# Fitting a minibinder to an EthD domain

The surface the binder covered was part helix and part sheet: a largely nonpolar patch where helices of the target lay beside its strands, with a loop at one edge. That target was a bacterial EthD domain-containing protein, and its partner was an 82-residue minibinder.

Here is the target: MAEDSAANSQIVLNVLYNEPTDPAAFEAYYAQTHLPLVDKIAGLANAVLIKGLPNPDGSKPAFYRIAQLYFDSAEQMAASMGSPEGQAAVADLANFATGGVTVVAGTTT

And here is the starting design: SNLSPEEREERGERERKRRERMRRALSLMRQIMALLRAKEGQEMSEEEKLRLLAMKVQLMFVWVDISPEDRRAVLEAFRRSQ

Modelled complex:
């Protein structure tokens, strides 16, 4: 149980998108332009793309979308996100993420 | 200026957020440098490595939202604090 969980731990970069001013425009750009830039980043172990569900009362969720980028180590994440491809993907957020983003890096347990 | 009250409030909010981004970037740069200097010639613990990574990630994401002109101001302020 408490065995080598550190050897299986991953770093997760969570990009939490706030509600954009135009969701249809967001989705078109995200799929057609942004995700191809993310695909160019070497060293991702996985990527999970999440669309927020309405709250039980029907109101909008706290975040519009979440992207979870997985890396096998902190060193790999730094190399991947510091690369020209990583920098280009982060810089591209300004072109469509009109509601802004919150970023949380963490480890899996 | 002939801005409506609503337009003045929005302009003020954008300016406040702009200054907040600049202050945050400068703070992160200083914290990163302080950690690197404190550990110069020493091995970082795993906790220290993760803390450094977290600071670099936060800096990267705030930096892309700072204009080239404001980046120059932040870098100058950082250099003066060295």

Every structure and every change in binding described here was computed, not measured.

The binder met this surface with its second helix. Its Leu53 and Val57 lay against target Met77, Met60 against target Met81 and Val90, and Phe61 reached across to the strands. Each candidate carried one binder mutation and was compared with the baseline, meaning the best design up to that point.

## Alanine in place of Val64

With alanine in place of Val64, predicted affinity rose. Valine had touched Val90 and Ala91 on a target helix; alanine kept only Val90, while binder Leu53 picked up target Ile11. The smaller side chain may have let the binder's helix settle more comfortably. Ala64 entered the baseline.

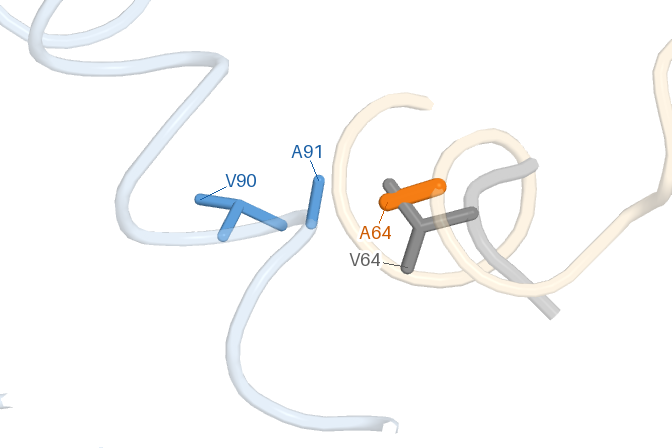
Alanine (orange) in place of Val64 (gray), with target Val90 and Ala91 (blue). These views use one predicted model apiece and draw its polar contacts as dashes; the text follows the consensus of the predictions, so the two can differ.

## Tyrosine in place of Val57

Tyrosine in place of Val57 sent computed binding sharply down. In the baseline, valine bridged the target's helical Met77 and its strand residues Val103 and Ala105, but tyrosine retained just Met77. Binder Gln58 also lost its hydrogen bond to the backbone of target Val103, and binder Leu53 left target Ile11. The bulky ring probably pushed the helix off the sheet. Val57 stayed.

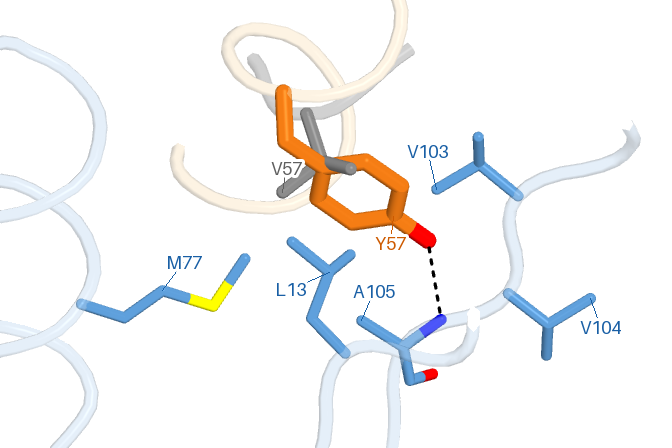
Tyrosine in place of Val57, with target Leu13, Met77, Val103, Val104 and Ala105.

## Phenylalanine in place of Asp65

Phenylalanine in place of Asp65 was expected to enhance affinity greatly. Aspartate had only grazed target Ala94. The ring lay against target Leu93, Ala94, Ala97, Gly100 and Val101, spanning helix, loop and strand, and binder Phe61 gained target Met81. A carboxylate is costly to pull out of water, whereas a phenyl ring is readily buried, which likely suited this nonpolar corner. Phe65 was carried forward.

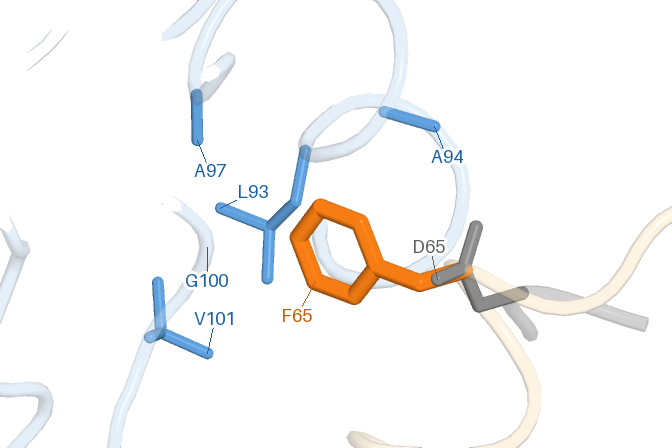
Phenylalanine in place of Asp65, with target Leu93, Ala94, Ala97, Gly100 and Val101.

## Isoleucine in place of Ala64

Predicted affinity fell steeply with isoleucine in place of Ala64. Isoleucine kept target Val90 and added Leu93, but its neighbours paid for it: binder Phe61 lost target Met81, and binder Phe65 lost target Ala97. So a side chain could gain a contact while apparently spoiling the fit around it. The baseline kept alanine.

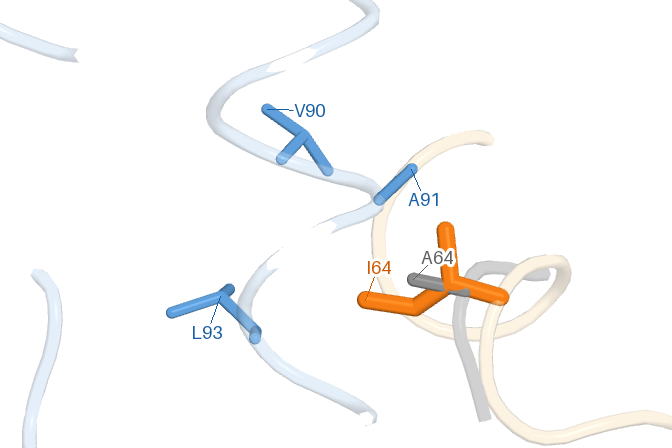
Isoleucine in place of Ala64, with target Val90, Ala91 and Leu93.

## Tyrosine in place of Met60

The candidate with tyrosine in place of Met60 was expected to be a weaker binder. Methionine had stretched across target Met81, Gln87 and Val90. Tyrosine held Met81 and reached Gly82, but gave up the others, perhaps because a rigid ring could not follow the surface as a flexible chain did. Met60 remained.

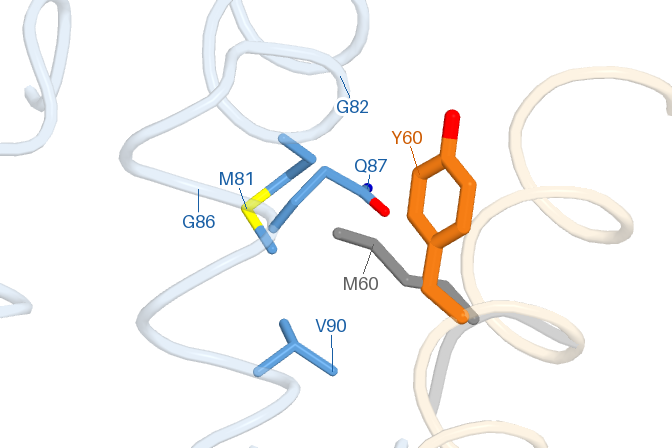
Tyrosine in place of Met60, with target Met81, Gly82, Gly86, Gln87 and Val90.

## Methionine in place of Phe61

Methionine in place of Phe61 was predicted to destabilize the complex severely. The ring had nestled among Leu13, Val15 and Val103 on the target's strands and Met81, Val90 and Leu93 on its helices. Methionine reached only Val90 and Val103. Being hydrophobic was evidently not enough; this pocket seemed to need the breadth of the ring, and Phe61 was retained.

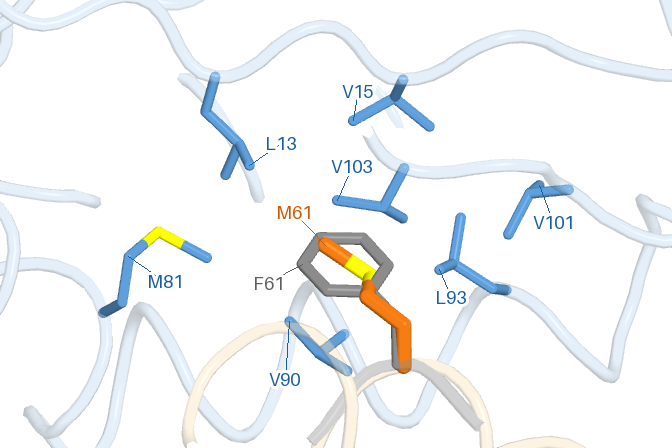
Methionine in place of Phe61, with target Leu13, Val15, Met81, Val90, Leu93, Val101 and Val103.

## Tryptophan in place of Ala64

With tryptophan in place of Ala64, computed binding went far down. Alanine had rested on target Val90, but this candidate could not be placed reliably on the target, so there were no new contacts to interpret. Crowding by the large indole was a plausible cause. The baseline stood.

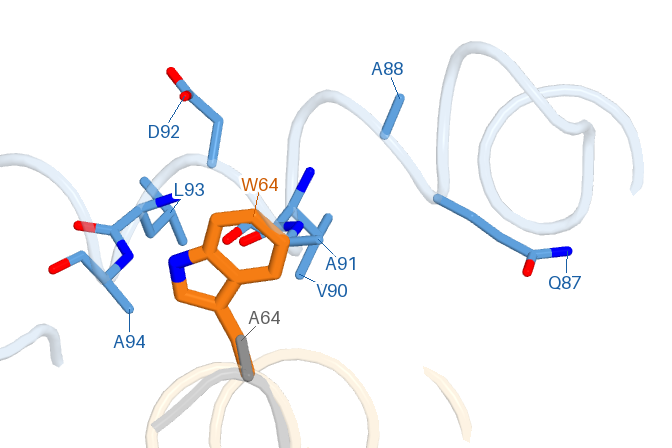
Tryptophan in place of Ala64, laid onto the baseline's pose, with target Gln87, Val90, Ala91, Leu93 and Ala94 among the residues drawn.

## Lysine in place of Met60

Lysine in place of Met60 was expected to reduce affinity. Where methionine had sat firmly against target Met81, Gln87 and Val90, lysine merely brushed Met81, Gly82 and Val90. Both chains are long and flexible, but lysine ends in a charge that presumably preferred water. The mutation was dropped.

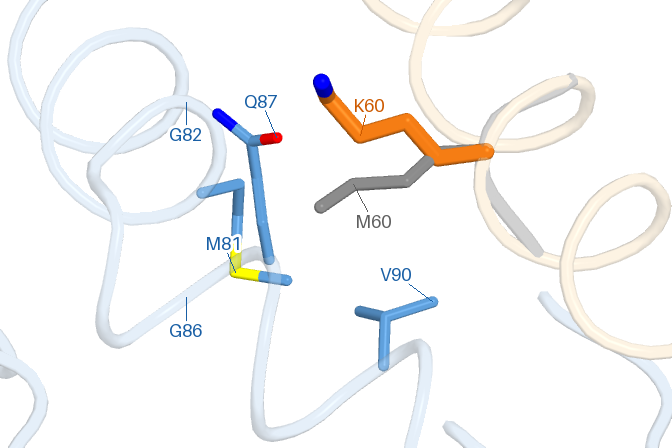
Lysine in place of Met60, with target Met81, Gly82, Gly86, Gln87 and Val90.

## Leucine in place of Ala64

Leucine in place of Ala64 brought a large fall in predicted affinity. No trustworthy bound arrangement emerged to compare with alanine's contact on target Val90. Leucine is generally at home in a helix, so its size was the likelier problem. Alanine stayed in the baseline.

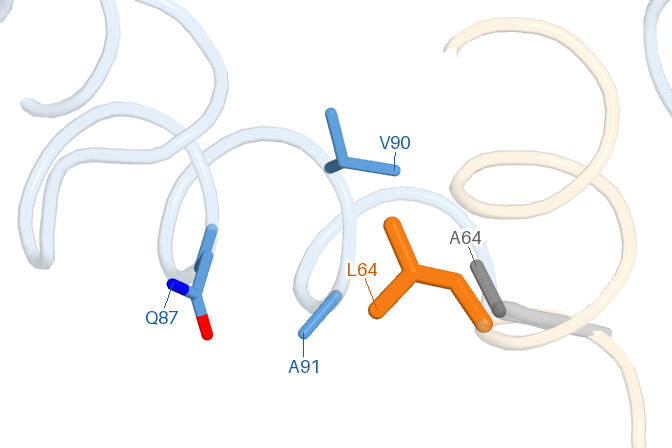
Leucine in place of Ala64, superimposed on the baseline's pose, with target Gln87, Val90 and Ala91.

## Isoleucine in place of Met60

With isoleucine in place of Met60, the design was expected to be a much weaker binder. Of methionine's target partners, Val90 remained while Met81 and Gln87 were lost, and binder Leu53 came away from target Ala78. Isoleucine is shorter and branches near the backbone, so it probably lacked the reach. Met60 was kept.

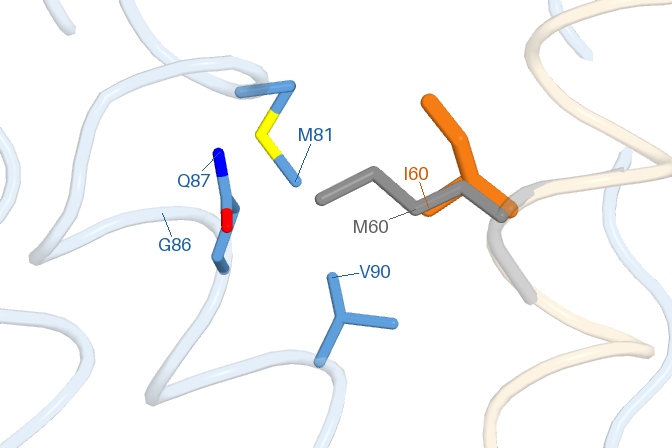
Isoleucine in place of Met60, with target Met81, Gly86, Gln87 and Val90.

## Tyrosine in place of Phe65

Tyrosine in place of Phe65 left computed binding about level. The ring still covered target Leu93, Ala94 and Gly100. It exchanged a nonpolar contact with target Ala97 for a hydrogen bond to that residue's backbone, and lost target Val101. The new bond may simply have offset the lost packing and the cost of taking a hydroxyl out of water. The baseline kept phenylalanine.

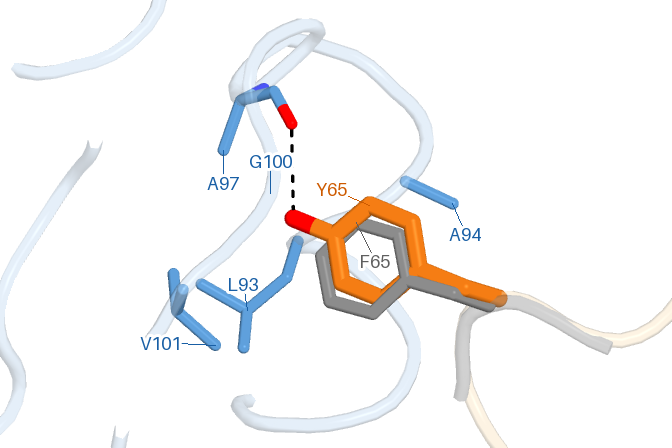
Tyrosine in place of Phe65, with target Leu93, Ala94, Ala97, Gly100 and Val101.

## Phenylalanine in place of Met60

Phenylalanine in place of Met60 was predicted to destabilize the complex greatly. It preserved the contacts with target Gln87 and Val90 but missed Met81. Notice the pattern: isoleucine and phenylalanine lost Met81 altogether and fared worse than tyrosine and lysine, which at least touched it. That suggested a particular value in reaching this target residue. Met60 stayed.

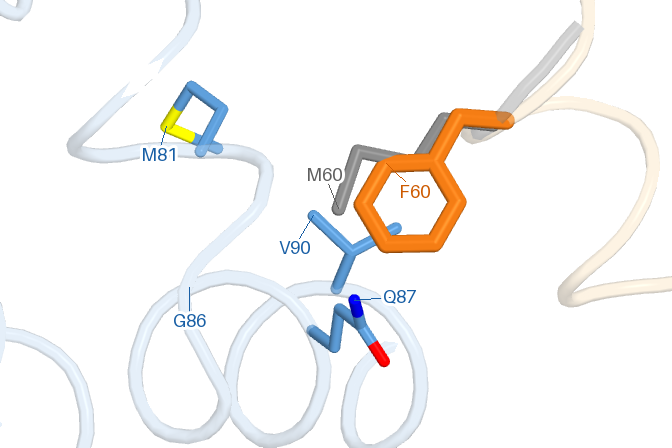
Phenylalanine in place of Met60, with target Met81, Gly86, Gln87 and Val90.

## Valine in place of Ala54

Computed binding went up with valine in place of Ala54. Alanine, on the binder's second helix, had made no lasting contact with the target, whereas valine reached Ala105 on a target strand. Nearby, binder Val57 gained target Met81 and binder Leu53 lost target Met77. The added methyl groups likely closed a small gap. Val54 joined the baseline.

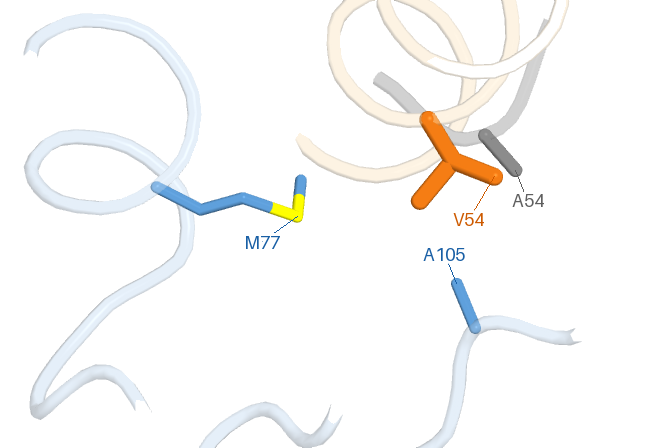
Valine in place of Ala54, with target Met77 and Ala105.

## Valine in place of Ala64

Valine in place of Ala64, restoring the starting residue, left predicted affinity essentially unchanged. Valine touched target Ala91 as well as Val90, and contact with target Met77 passed from binder Val57 to Leu53. Recall that alanine had been favored earlier. With Phe65 and Val54 now present, the preference seemed to depend on context, though the contacts did not show why. Ala64 was retained.

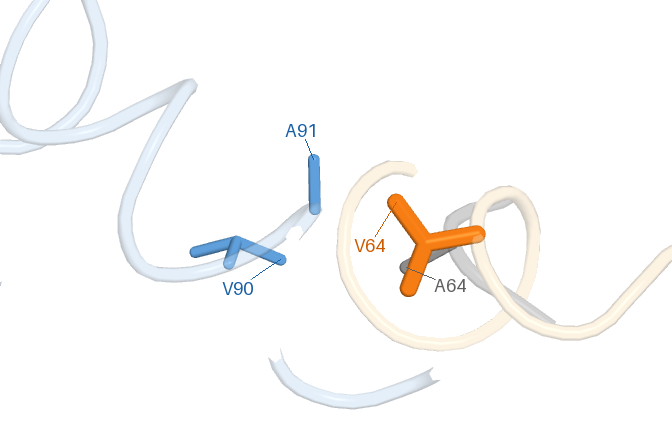
Valine in place of Ala64, with target Val90 and Ala91.

## Glutamate in place of Arg11

With glutamate in place of binder Arg11, computed binding held about steady. This position lay on the binder's first helix, and neither side chain made a persistent contact with the target, which was presumably why reversing the charge mattered so little. The baseline kept arginine.

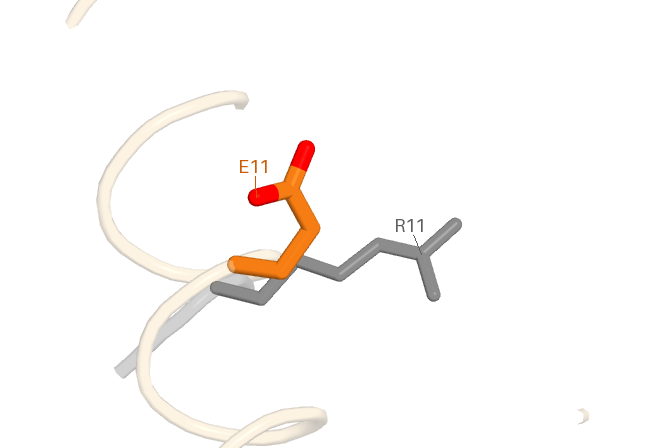
Glutamate in place of Arg11, with no target residue near enough to be drawn.

## Valine in place of Phe65

Valine in place of Phe65 was expected to reduce affinity sharply. It touched only target Leu93, giving up the ring's contacts with Ala94, Ala97, Gly100 and Val101. Valine is nonpolar too, so the earlier gain at this position probably owed much to the ring's reach, beyond the removal of aspartate's charge. Phe65 remained.

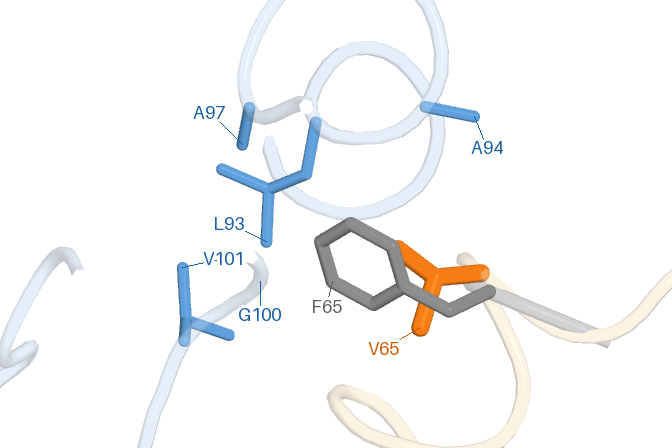
Valine in place of Phe65, with target Leu93, Ala94, Ala97, Gly100 and Val101.

## The design with Val54, Ala64 and Phe65

The best design overall carried valine in place of Ala54, alanine in place of Val64 and phenylalanine in place of Asp65. It was expected to be a far stronger binder than the start, and its interface was modelled with confidence.

Here is its sequence: SNLSPEEREERGERERKRRERMRRALSLMRQIMALLRAKEGQEMSEEEKLRLLVMKVQLMFVWAFISPEDRRAVLEAFRRSQ

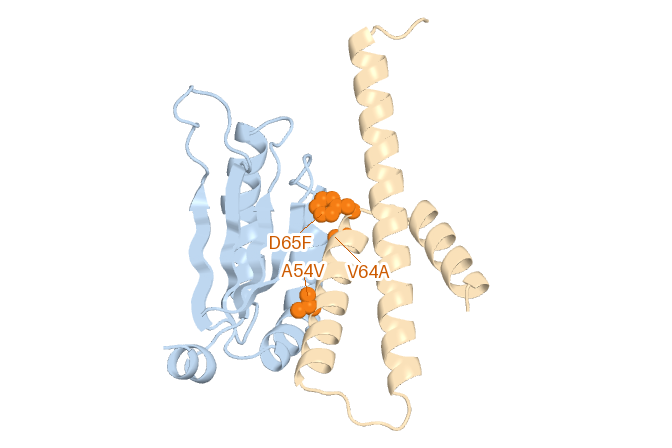
The whole final complex, with the target pale blue, the binder pale orange and the side chains that differ from the start as orange spheres.

So what did this target want from a binder? The predictions favored a nonpolar helix face with each side chain sized to its site. Binder Phe61 filled the pocket between the target's strands and helices. An aromatic ring at binder position 65, phenylalanine or tyrosine, covered the corner by target Ala97 and Gly100. At position 60, flexible, uncharged methionine spanned target Met81, Gln87 and Val90 as no tested replacement did.

Around those anchors, the predictions favored smaller binder residues: valine at 54 and 57, and alanine at 64, where valine did about as well in the final setting. Binder Leu53 also lay in the interface, and binder Glu46 sat near the like charge of target Glu75, but neither was varied. The things to avoid, by these predictions, were side chains larger than valine at 64, a bulky ring at 57, a ring, branch or positive charge at 60, and the loss of either ring at 61 or 65.